Biochemist: The target is a YbjN domain-containing protein from Polyangiaceae, and the sequence may be only one domain of it: MARPRSVYERQQRGVTTLDPRCDAVPNPPPMDLATLKSWIDGLGYRADIENASTLRVRPREEGVAAFPPFFIQHAEGWVVLSMLDVLGSDAKLVSELPVHLLEANRDMRLAKFAFDEHDQPLLCAELPTESLDQAELADAVERLIQYSATYRRIITGVIALPRPTSG
The binder is a minibinder of 71 residues, and its starting sequence is: SDEEWEEFRRELFRLLLALKREVEKAKNKEEREKVYEKYKEEYSPIAKAAGADLEAAEKFFDDNFEFFLSR

Modelled complex:
Amino acid sequence: MARPRSVYERQQRGVTTLDPRCDAVPNPPPMDLATLKSWIDGLGYRADIENASTLRVRPREEGVAAFPPFFIQHAEGWVVLSMLDVLGSDAKLVSELPVHLLEANRDMRLAKFAFDEHDQPLLCAELPTESLDQAELADAVERLIQYSATYRRIITGVIALPRPTSG
Amino acid sequence: SDEEWEEFRRELFRLLLALKREVEKAKNKEEREKVYEKYKEEYSPIAKAAGADLEAAEKFFDDNFEFFLSR
């Protein structure tokens, strides 16, 4: 006759959980911000809640290996990852920048450069939440971090190359 | 001209993307050296035609090659 005390203590928890549909519903819960935060923290980053739908992703420790401002937003069946200020505040000063961004887009997978409503470059990726798991989120995060470092160096370096003084 | 400099930057960017891809594919030192020589040979005429400072342009190319190796 085995009567674990922990079984009785758990039975007192669930006055609000007596809905029989909870027992019949498929196992995975709907995606929510808390799950995304847990996954990002588990990858070794720091995820801070900015508002009800948005995480700010930071390096684990202040001052270590920074990346551009990085946000993850969950809304209406999508998880949207966005990096802002990816090329610095002056990137829009050259007329060929959109062509550079389009060429980089052809070379990237999942991710894309775009201009925001203020004509500032951003780098983003979008994941549908249906069946999203931590590995898919991790892949997108690592891509944005790696792509932003790589293409910022190439694009800003090309733009900054000294122009000849005599044509 | 402004148009020639812009065209040079566009050509340079495309060449650096191609270089990045080929460096990522190279499996050993011999393959990396062949990639370097191929793209350096393609780069030099483009920089010359644009009137770029050849020393700065070659340093920029070499710096990017080293960066791609470190990835």
Where do the two meet?

Structural biologist: On the target, two helical stretches and the loops beside them form the site. One helix offers Glu96, Val99, His100, Glu103 and Asp107, so it is largely acidic. The other offers Thr150, Tyr151, Ile154, Ile155 and Val158, which is greasier, and leads into a loop with Leu161, Pro162, Arg163 and Pro164. The binder lays its first helix across both, and its third helix adds contacts near the second stretch and the loop. Structures and binding effects alike are computed, the effects by scoring modelled interfaces, so nothing here is measured and real binding remains unknown.

Biochemist: Start near the front of the binder's first helix, with tryptophan 5 to tyrosine. Trp5 lies against the target's Pro162, Arg163 and Pro164. What does the mutation do?

Structural biologist: It is predicted to diminish binding by a large margin, so the parent sequence stays as it was. Tyr5 hydrogen-bonds to the backbone of the target's Leu161 and still touches Arg163 and Pro164, but it loses Pro162, as does the binder's Ala56. The smaller ring probably covers this proline-rich loop less well, and the new hydrogen bond does not appear to make up for it.

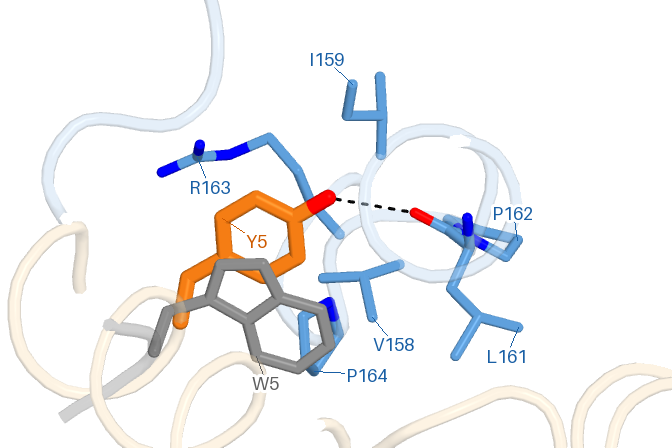
Tryptophan 5 to tyrosine, with the old side chain in gray, the new one in orange and target residues including Leu161, Pro162, Arg163 and Pro164 in blue. Throughout, dashed lines are the polar contacts of just the one model drawn; the text goes by what most predictions agree on, which may be fewer bonds.

Biochemist: At the other end of the chain, take arginine 71 to glutamine. Arg71 is in the terminal loop and only grazes the target's Gln146 and Thr150.

Structural biologist: This variant is a better predicted binder, and glutamine 71 enters the parent sequence. Gln71 now hydrogen-bonds to the target's Gln146. A likely reason is that one polar amide pairs well with another, where the arginine had no firm partner.

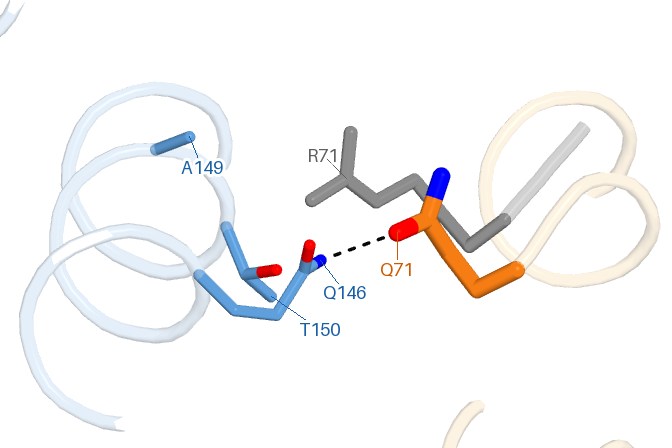
Arginine 71 to glutamine, near the target's Gln146, Ala149 and Thr150.

Biochemist: On the binder's third helix, consider phenylalanine 60 to leucine. Phe60 packs against the target's Gly157, Val158 and Leu161.

Structural biologist: The variant ranks better, so leucine 60 is carried forward too. Leu60 keeps all of those contacts. Around it, the binder's Trp5 gains Leu161, Asn64 gains Arg153 and Phe67 gains Ala149, while Arg21 keeps its salt bridge to Asp107 but packs on it less. Perhaps the smaller side chain lets its neighbours sit closer to the target.

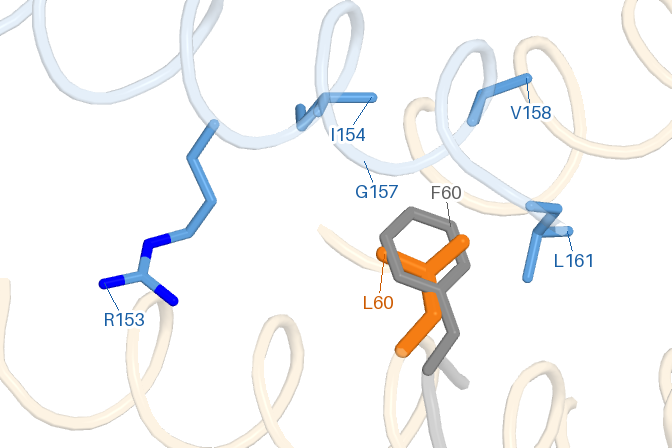
Phenylalanine 60 to leucine, beside the target's Arg153, Ile154, Gly157, Val158 and Leu161.

Biochemist: Now the middle of the first helix: phenylalanine 13 to leucine. Phe13 sits between the target's two helices, touching His100, Glu103, Ile154 and Ile155.

Structural biologist: That one is predicted to impair binding, and the parent sequence keeps Phe13. Leu13 holds on to His100 and Ile155 but gives up Glu103 and Ile154. Nearby, the binder's Arg9 loses its salt bridge with Glu96. Leucine is smaller and has no aromatic ring, so it probably fills the space between the helices less completely.

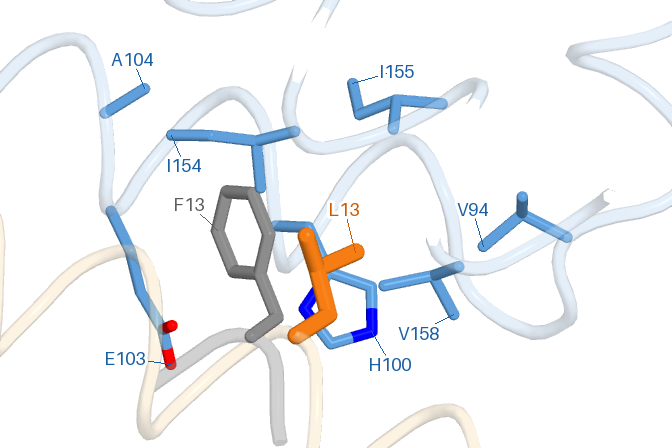
Phenylalanine 13 to leucine, among the target's His100, Glu103, Ile154 and Ile155.

Biochemist: What about a ring that is also polar? This variant combines phenylalanine 13 to histidine with lysine 20 to leucine. Phe13 has the contacts just described, and Lys20, further along the same helix, lies on the target's Thr150.

Structural biologist: The pair is predicted to bind worse, so neither mutation is kept. His13 hydrogen-bonds to the target's His100 and still touches Ile154 and Ile155, but not Glu103. Leu20 stays on Thr150. A polar ring may suit the isoleucines poorly, though with two changes made together the blame cannot be assigned.

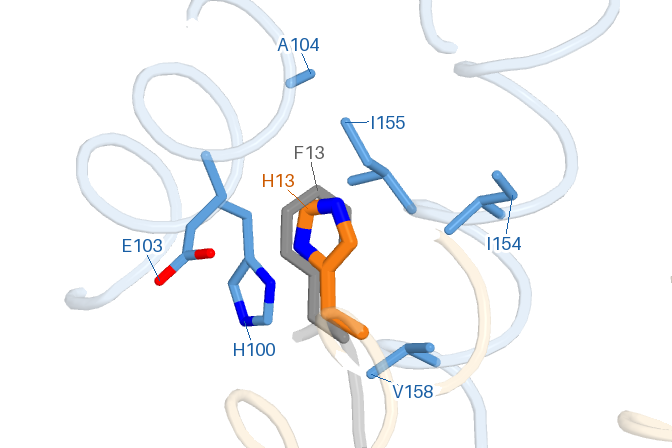
Phenylalanine 13 to histidine, near the target's His100, Glu103, Ile154 and Ile155.

Biochemist: Another double: leucine 12 to valine with alanine 47 to valine. Leu12, on the first helix, packs against the target's Val158. Ala47, on the second helix, has no steady contact with the target.

Structural biologist: Together they are predicted to improve binding, and both valines join the parent sequence. The contacts do not explain why: Val12 merely brushes Val158, and Val47 still faces no target residue. The benefit may come from within the binder itself, and it cannot be divided between the two.

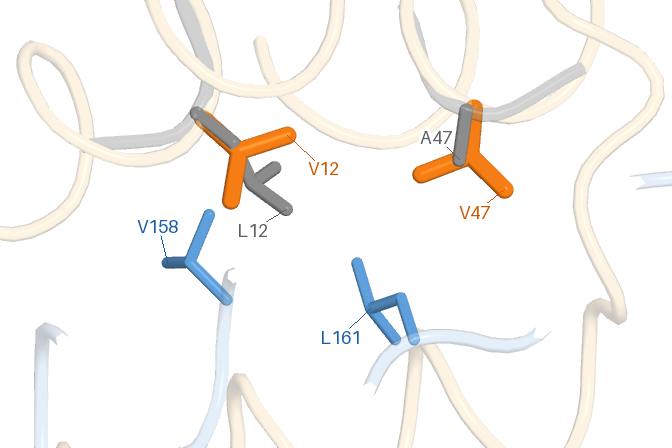
Leucine 12 to valine and alanine 47 to valine, with the target's Val158 and Leu161.

Biochemist: Back on the first helix, leucine 16 to methionine. Leu16 rests on the target's Ile154.

Structural biologist: The variant ranks worse, and Leu16 stays. Met16 still rests on Ile154, so the direct contact survives. Elsewhere, the binder's Glu6 loses its hydrogen bond to Ser95. Methionine is the more flexible side chain, which may make it a less settled partner for isoleucine.

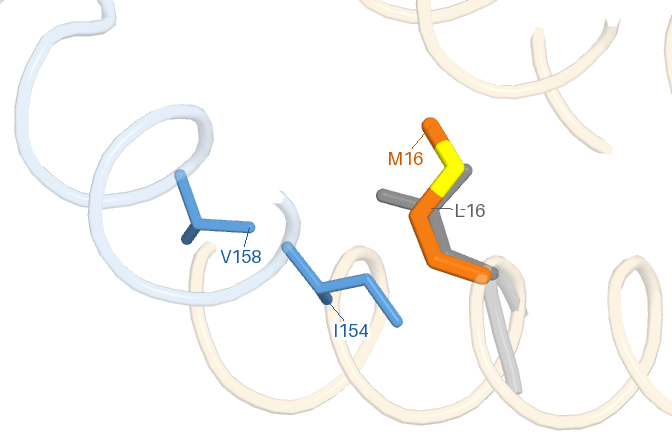
Leucine 16 to methionine, beside the target's Ile154 and Val158.

Biochemist: Try a position away from the interface, tyrosine 43 to phenylalanine on the second helix. Tyr43 makes no steady contact with the target.

Structural biologist: Predicted binding is essentially unchanged, and the parent sequence keeps its tyrosine. Phe43 makes no target contact either. Removing one hydroxyl this far from the target would be expected to matter little.

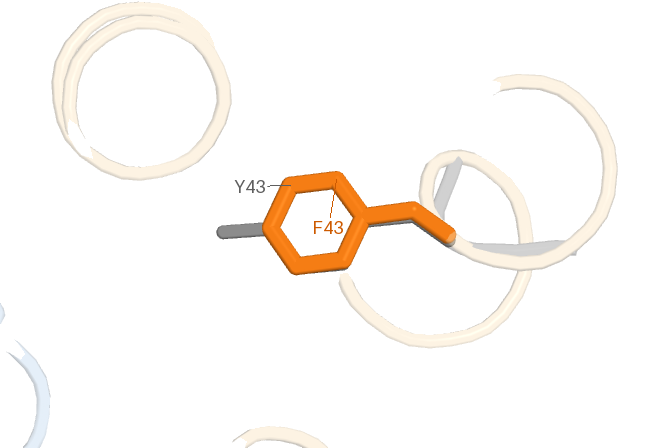
Tyrosine 43 to phenylalanine, with no target residue close enough to be drawn.

Biochemist: And aspartate 63 to phenylalanine, on the third helix? Asp63 only skims the target's Arg153.

Structural biologist: It is predicted to bind much worse, so the aspartate remains. Phe63 does pack on Arg153, yet the binder's Arg9 loses its salt bridge with Glu96. One plausible reason is that an acidic group suits the neighbourhood of a positively charged arginine better than a bulky greasy ring does.

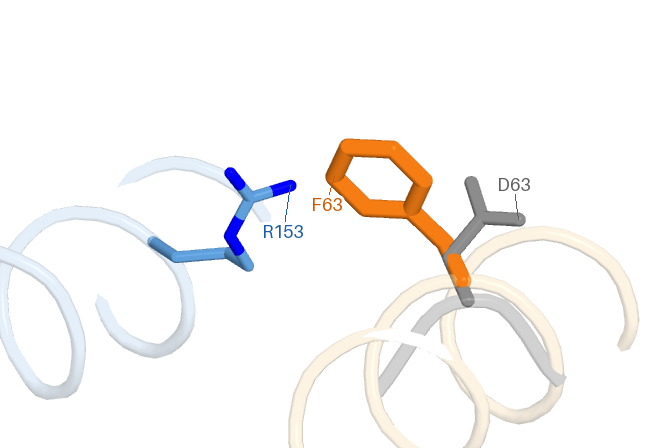
Aspartate 63 to phenylalanine, next to the target's Arg153.

Biochemist: Further along that helix is phenylalanine 68 to tryptophan. Phe68 packs on the target's Ile154.

Structural biologist: The two rank about level, and Phe68 is retained. Trp68 also packs on Ile154, and the binder's Asn64 now reaches that residue as well. Against that, the binder's Arg21 comes near the target's Arg106, a like charge. Either large aromatic ring seems able to cover the isoleucine.

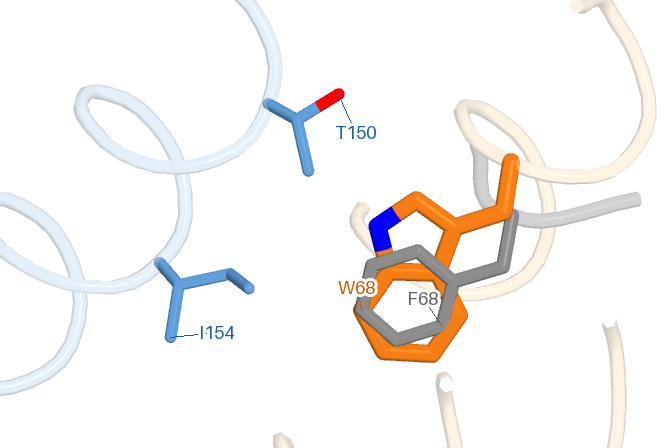
Phenylalanine 68 to tryptophan, near the target's Thr150 and Ile154.

Biochemist: Now a change that keeps the charge: arginine 9 to lysine on the first helix. Arg9 forms a salt bridge with the target's Glu96 and also packs on Val94 and Val158.

Structural biologist: The lysine version is a poorer predicted binder, and the parent sequence keeps Arg9. Lys9 touches only Val158. The binder's Arg10 takes over a salt bridge with Glu96, but Glu6 loses its hydrogen bond to Ser95. Arginine's larger charged group can probably serve the acid and the valines at once, where lysine does not.

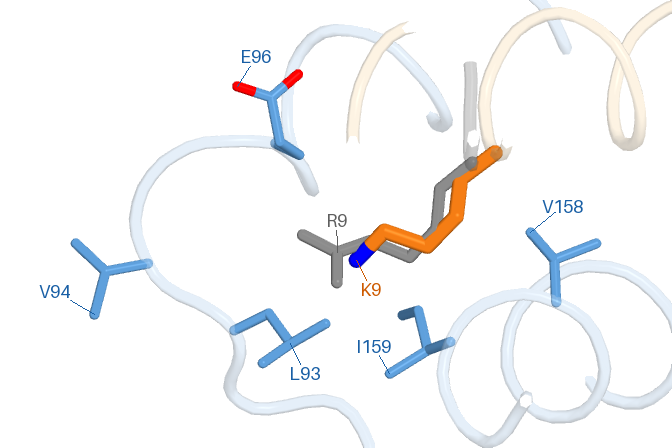
Arginine 9 to lysine, around the target's Val94, Glu96, Val158 and Ile159.

Biochemist: Another swap of like for like, aspartate 2 to glutamate, at the start of that helix. Asp2 makes a salt bridge with the target's Arg163.

Structural biologist: No real difference is predicted, so Asp2 stays. Glu2 packs on Arg163, though the salt bridge is no longer seen. Both side chains put a negative charge near a positive one, which may be what counts here.

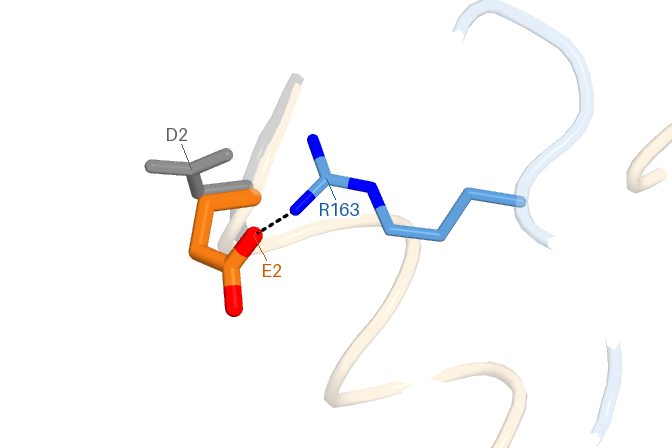
Aspartate 2 to glutamate, beside the target's Arg163.

Biochemist: Lysine 20 to leucine returns, this time with glycine 51 to asparagine. Lys20 lies on the target's Thr150, and Gly51, in the loop before the third helix, hardly meets Pro164.

Structural biologist: The pair ranks about equal to the parent sequence, which is left unchanged. Leu20 packs on Thr150 and adds Tyr151, while Asn51 still hardly meets Pro164. The binder's Asn64 loses Arg153. Leucine's greasy surface may replace the lysine's contact adequately, but one mutation could be masking the other.

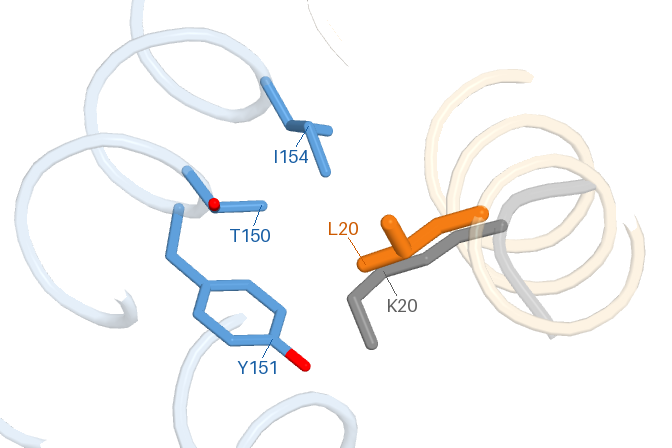
Lysine 20 to leucine, near the target's Thr150, Tyr151 and Ile154.

Biochemist: In the same loop, aspartate 53 to alanine. Asp53 packs on the target's Pro162.

Structural biologist: This is predicted to diminish binding severely, and Asp53 is kept. Ala53 still packs on Pro162, so the contacts with the target do not account for the drop. What disappears is a charged, polar group, and its role may lie inside the binder.

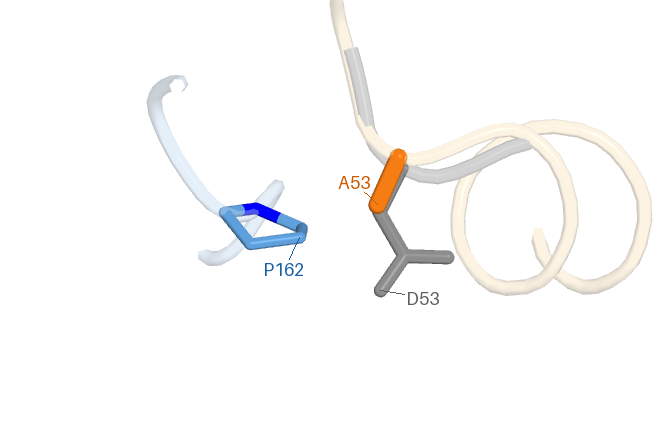
Aspartate 53 to alanine, against the target's Pro162.

Biochemist: Next, leucine 17 to arginine on the first helix, paired with glycine 51 to valine in the loop. Leu17 packs on the target's Glu103 and Tyr151, and Gly51 again barely meets Pro164.

Structural biologist: The double variant is predicted to bind far worse, and both original residues stay. Arg17 gains salt bridges with Glu103 and Asp107 and a hydrogen bond to the backbone of Glu103, but it loses Tyr151. Val51 has no steady target contact. Burying a charge where a greasy side chain sat may cost more than the new salt bridges return, although valine 51 could share the blame.

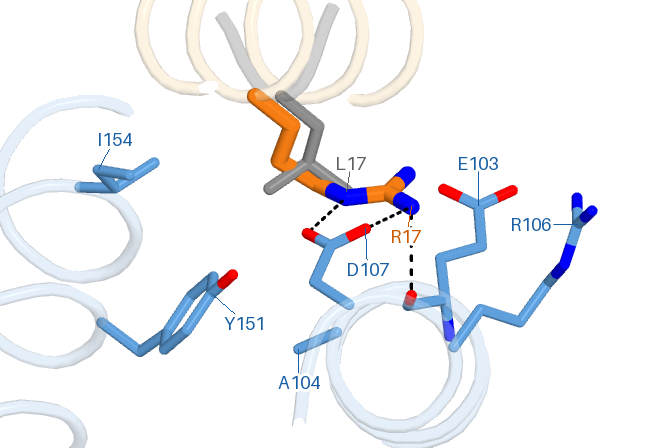
Leucine 17 to arginine, facing the target's Glu103, Asp107, Tyr151 and Ile154.

Biochemist: Does phenylalanine 13 to leucine behave differently now that the parent sequence carries valines 12 and 47? Phe13 currently touches the target's His100, Ile154 and Ile155.

Structural biologist: No, it is again predicted to bind worse, and Phe13 remains. Leu13 keeps His100 but loses both isoleucines. The binder's Lys20 gains a hydrogen bond to Tyr151, which does not seem to compensate. The same inference holds: leucine is too small to replace the ring.

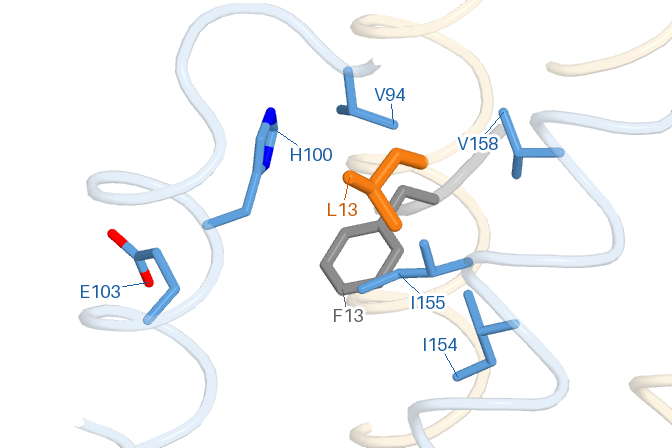
Phenylalanine 13 to leucine in the updated parent sequence, with the target's His100, Ile154 and Ile155.

Biochemist: Then a longer side chain at that position, phenylalanine 13 to methionine, starting from the same contacts?

Structural biologist: It ranks far worse, so the phenylalanine is kept once more. Met13 touches His100, Ile155, Val94 and Val158 but loses Ile154, and the binder's Arg9 loses its salt bridge with Glu96. Broad greasy contact is evidently not enough in the model. Methionine lacks the flat, rigid ring, which may be what this spot rewards.

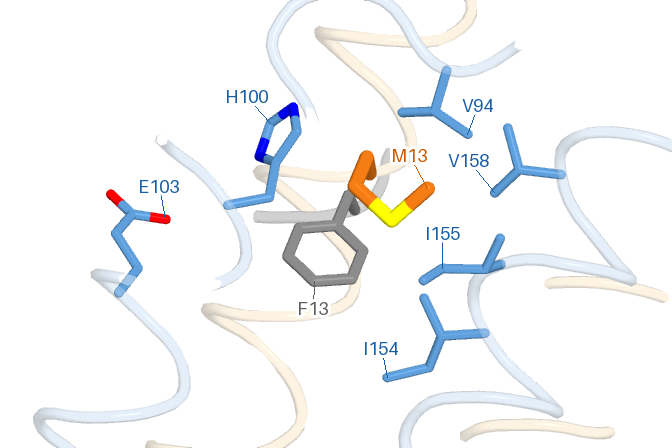
Phenylalanine 13 to methionine, among the target's Val94, His100, Ile154, Ile155 and Val158.

Biochemist: Another pair on the first helix: glutamate 6 to aspartate with leucine 17 to methionine. Glu6 hydrogen-bonds to the target's Ser95 despite sitting near the like-charged Glu96. Leu17 packs on Glu103 and Tyr151.

Structural biologist: Together they are predicted to impair binding, and neither is adopted. Asp6 loses the hydrogen bond to Ser95 but stays close to Glu96. Met17 keeps its contacts and adds Asp107, yet the binder's Arg9 loses its salt bridge with Glu96. The shorter acid may keep the repulsion without the hydrogen bond, but the two effects cannot be separated.

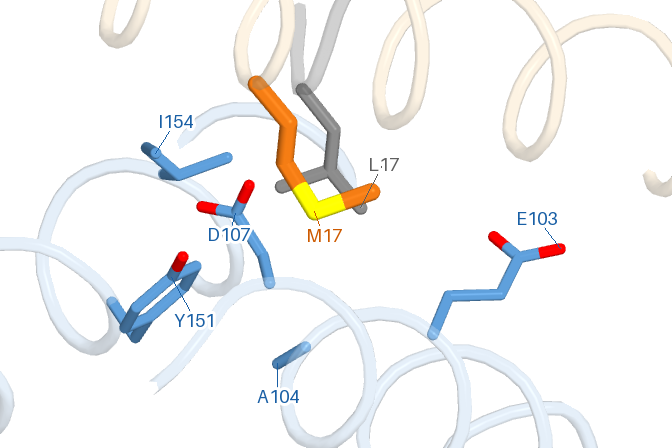
Leucine 17 to methionine, near the target's Glu103, Asp107 and Tyr151.

Biochemist: On the third helix, asparagine 64 to leucine. Asn64 packs on the target's Arg153.

Structural biologist: Predicted binding barely shifts, so Asn64 stays. Leu64 still packs on Arg153 and adds Ile154. The extra greasy contact may simply be offset by the loss of a polar group beside the arginine.

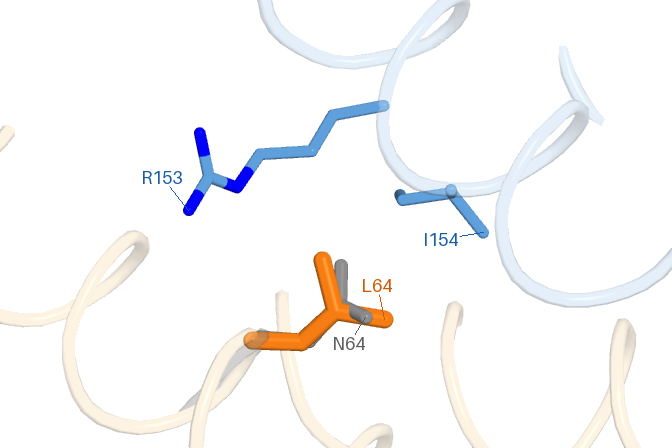
Asparagine 64 to leucine, beside the target's Arg153 and Ile154.

Biochemist: Which sequence comes out best overall?

Structural biologist: The parent sequence as it now stands, with valine 12, valine 47, leucine 60 and glutamine 71. It is predicted to bind far better than the starting sequence, and its interface is modelled with confidence.
Best sequence: SDEEWEEFRREVFRLLLALKREVEKAKNKEEREKVYEKYKEEYSPIVKAAGADLEAAEKLFDDNFEFFLSQ

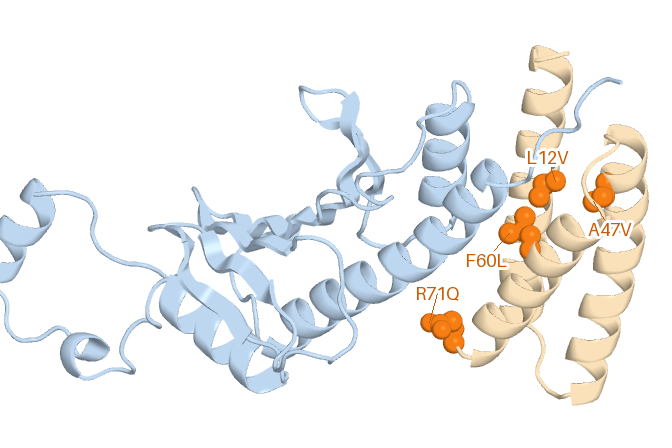
The whole final complex, with the target in pale blue, the binder in pale orange and the side chains that differ from the start as orange spheres.

Biochemist: So what does this target want from a binder?

Structural biologist: The predictions favor a first helix with a greasy stripe and charged flanks. At position 13, between the target's helices, they favor phenylalanine: leucine and methionine both rank worse, as does histidine in its double variant. Leucine is preferred to methionine at position 16, against Ile154. It also looks preferable at 17, though both variants there carried a second mutation. Tryptophan 5 suits the proline-rich loop better than tyrosine does.

Biochemist: And the charges?

Structural biologist: Arginine 9 is favored over lysine beside Glu96, and an acid at position 2 suits Arg163, whether aspartate or glutamate. Aspartates 53 and 63 are worth keeping, although the contacts do not explain the first. On the third helix, leucine is favored over phenylalanine at 60, while 68 accepts either phenylalanine or tryptophan. Glutamine at 71 gains a polar partner in Gln146.

Biochemist: What should a designer avoid?

Structural biologist: Shrinking the large aromatics at 5 and 13, placing a bulky ring at 63, and probably putting a charge at 17, even when new salt bridges appear. New contacts alone are a poor guide, since several variants gain them and still rank worse. Positions 43 and 64 look tolerant of the changes tried, and 20 may be as well. The paired valines at 12 and 47 are favored together, with their separate contributions unknown.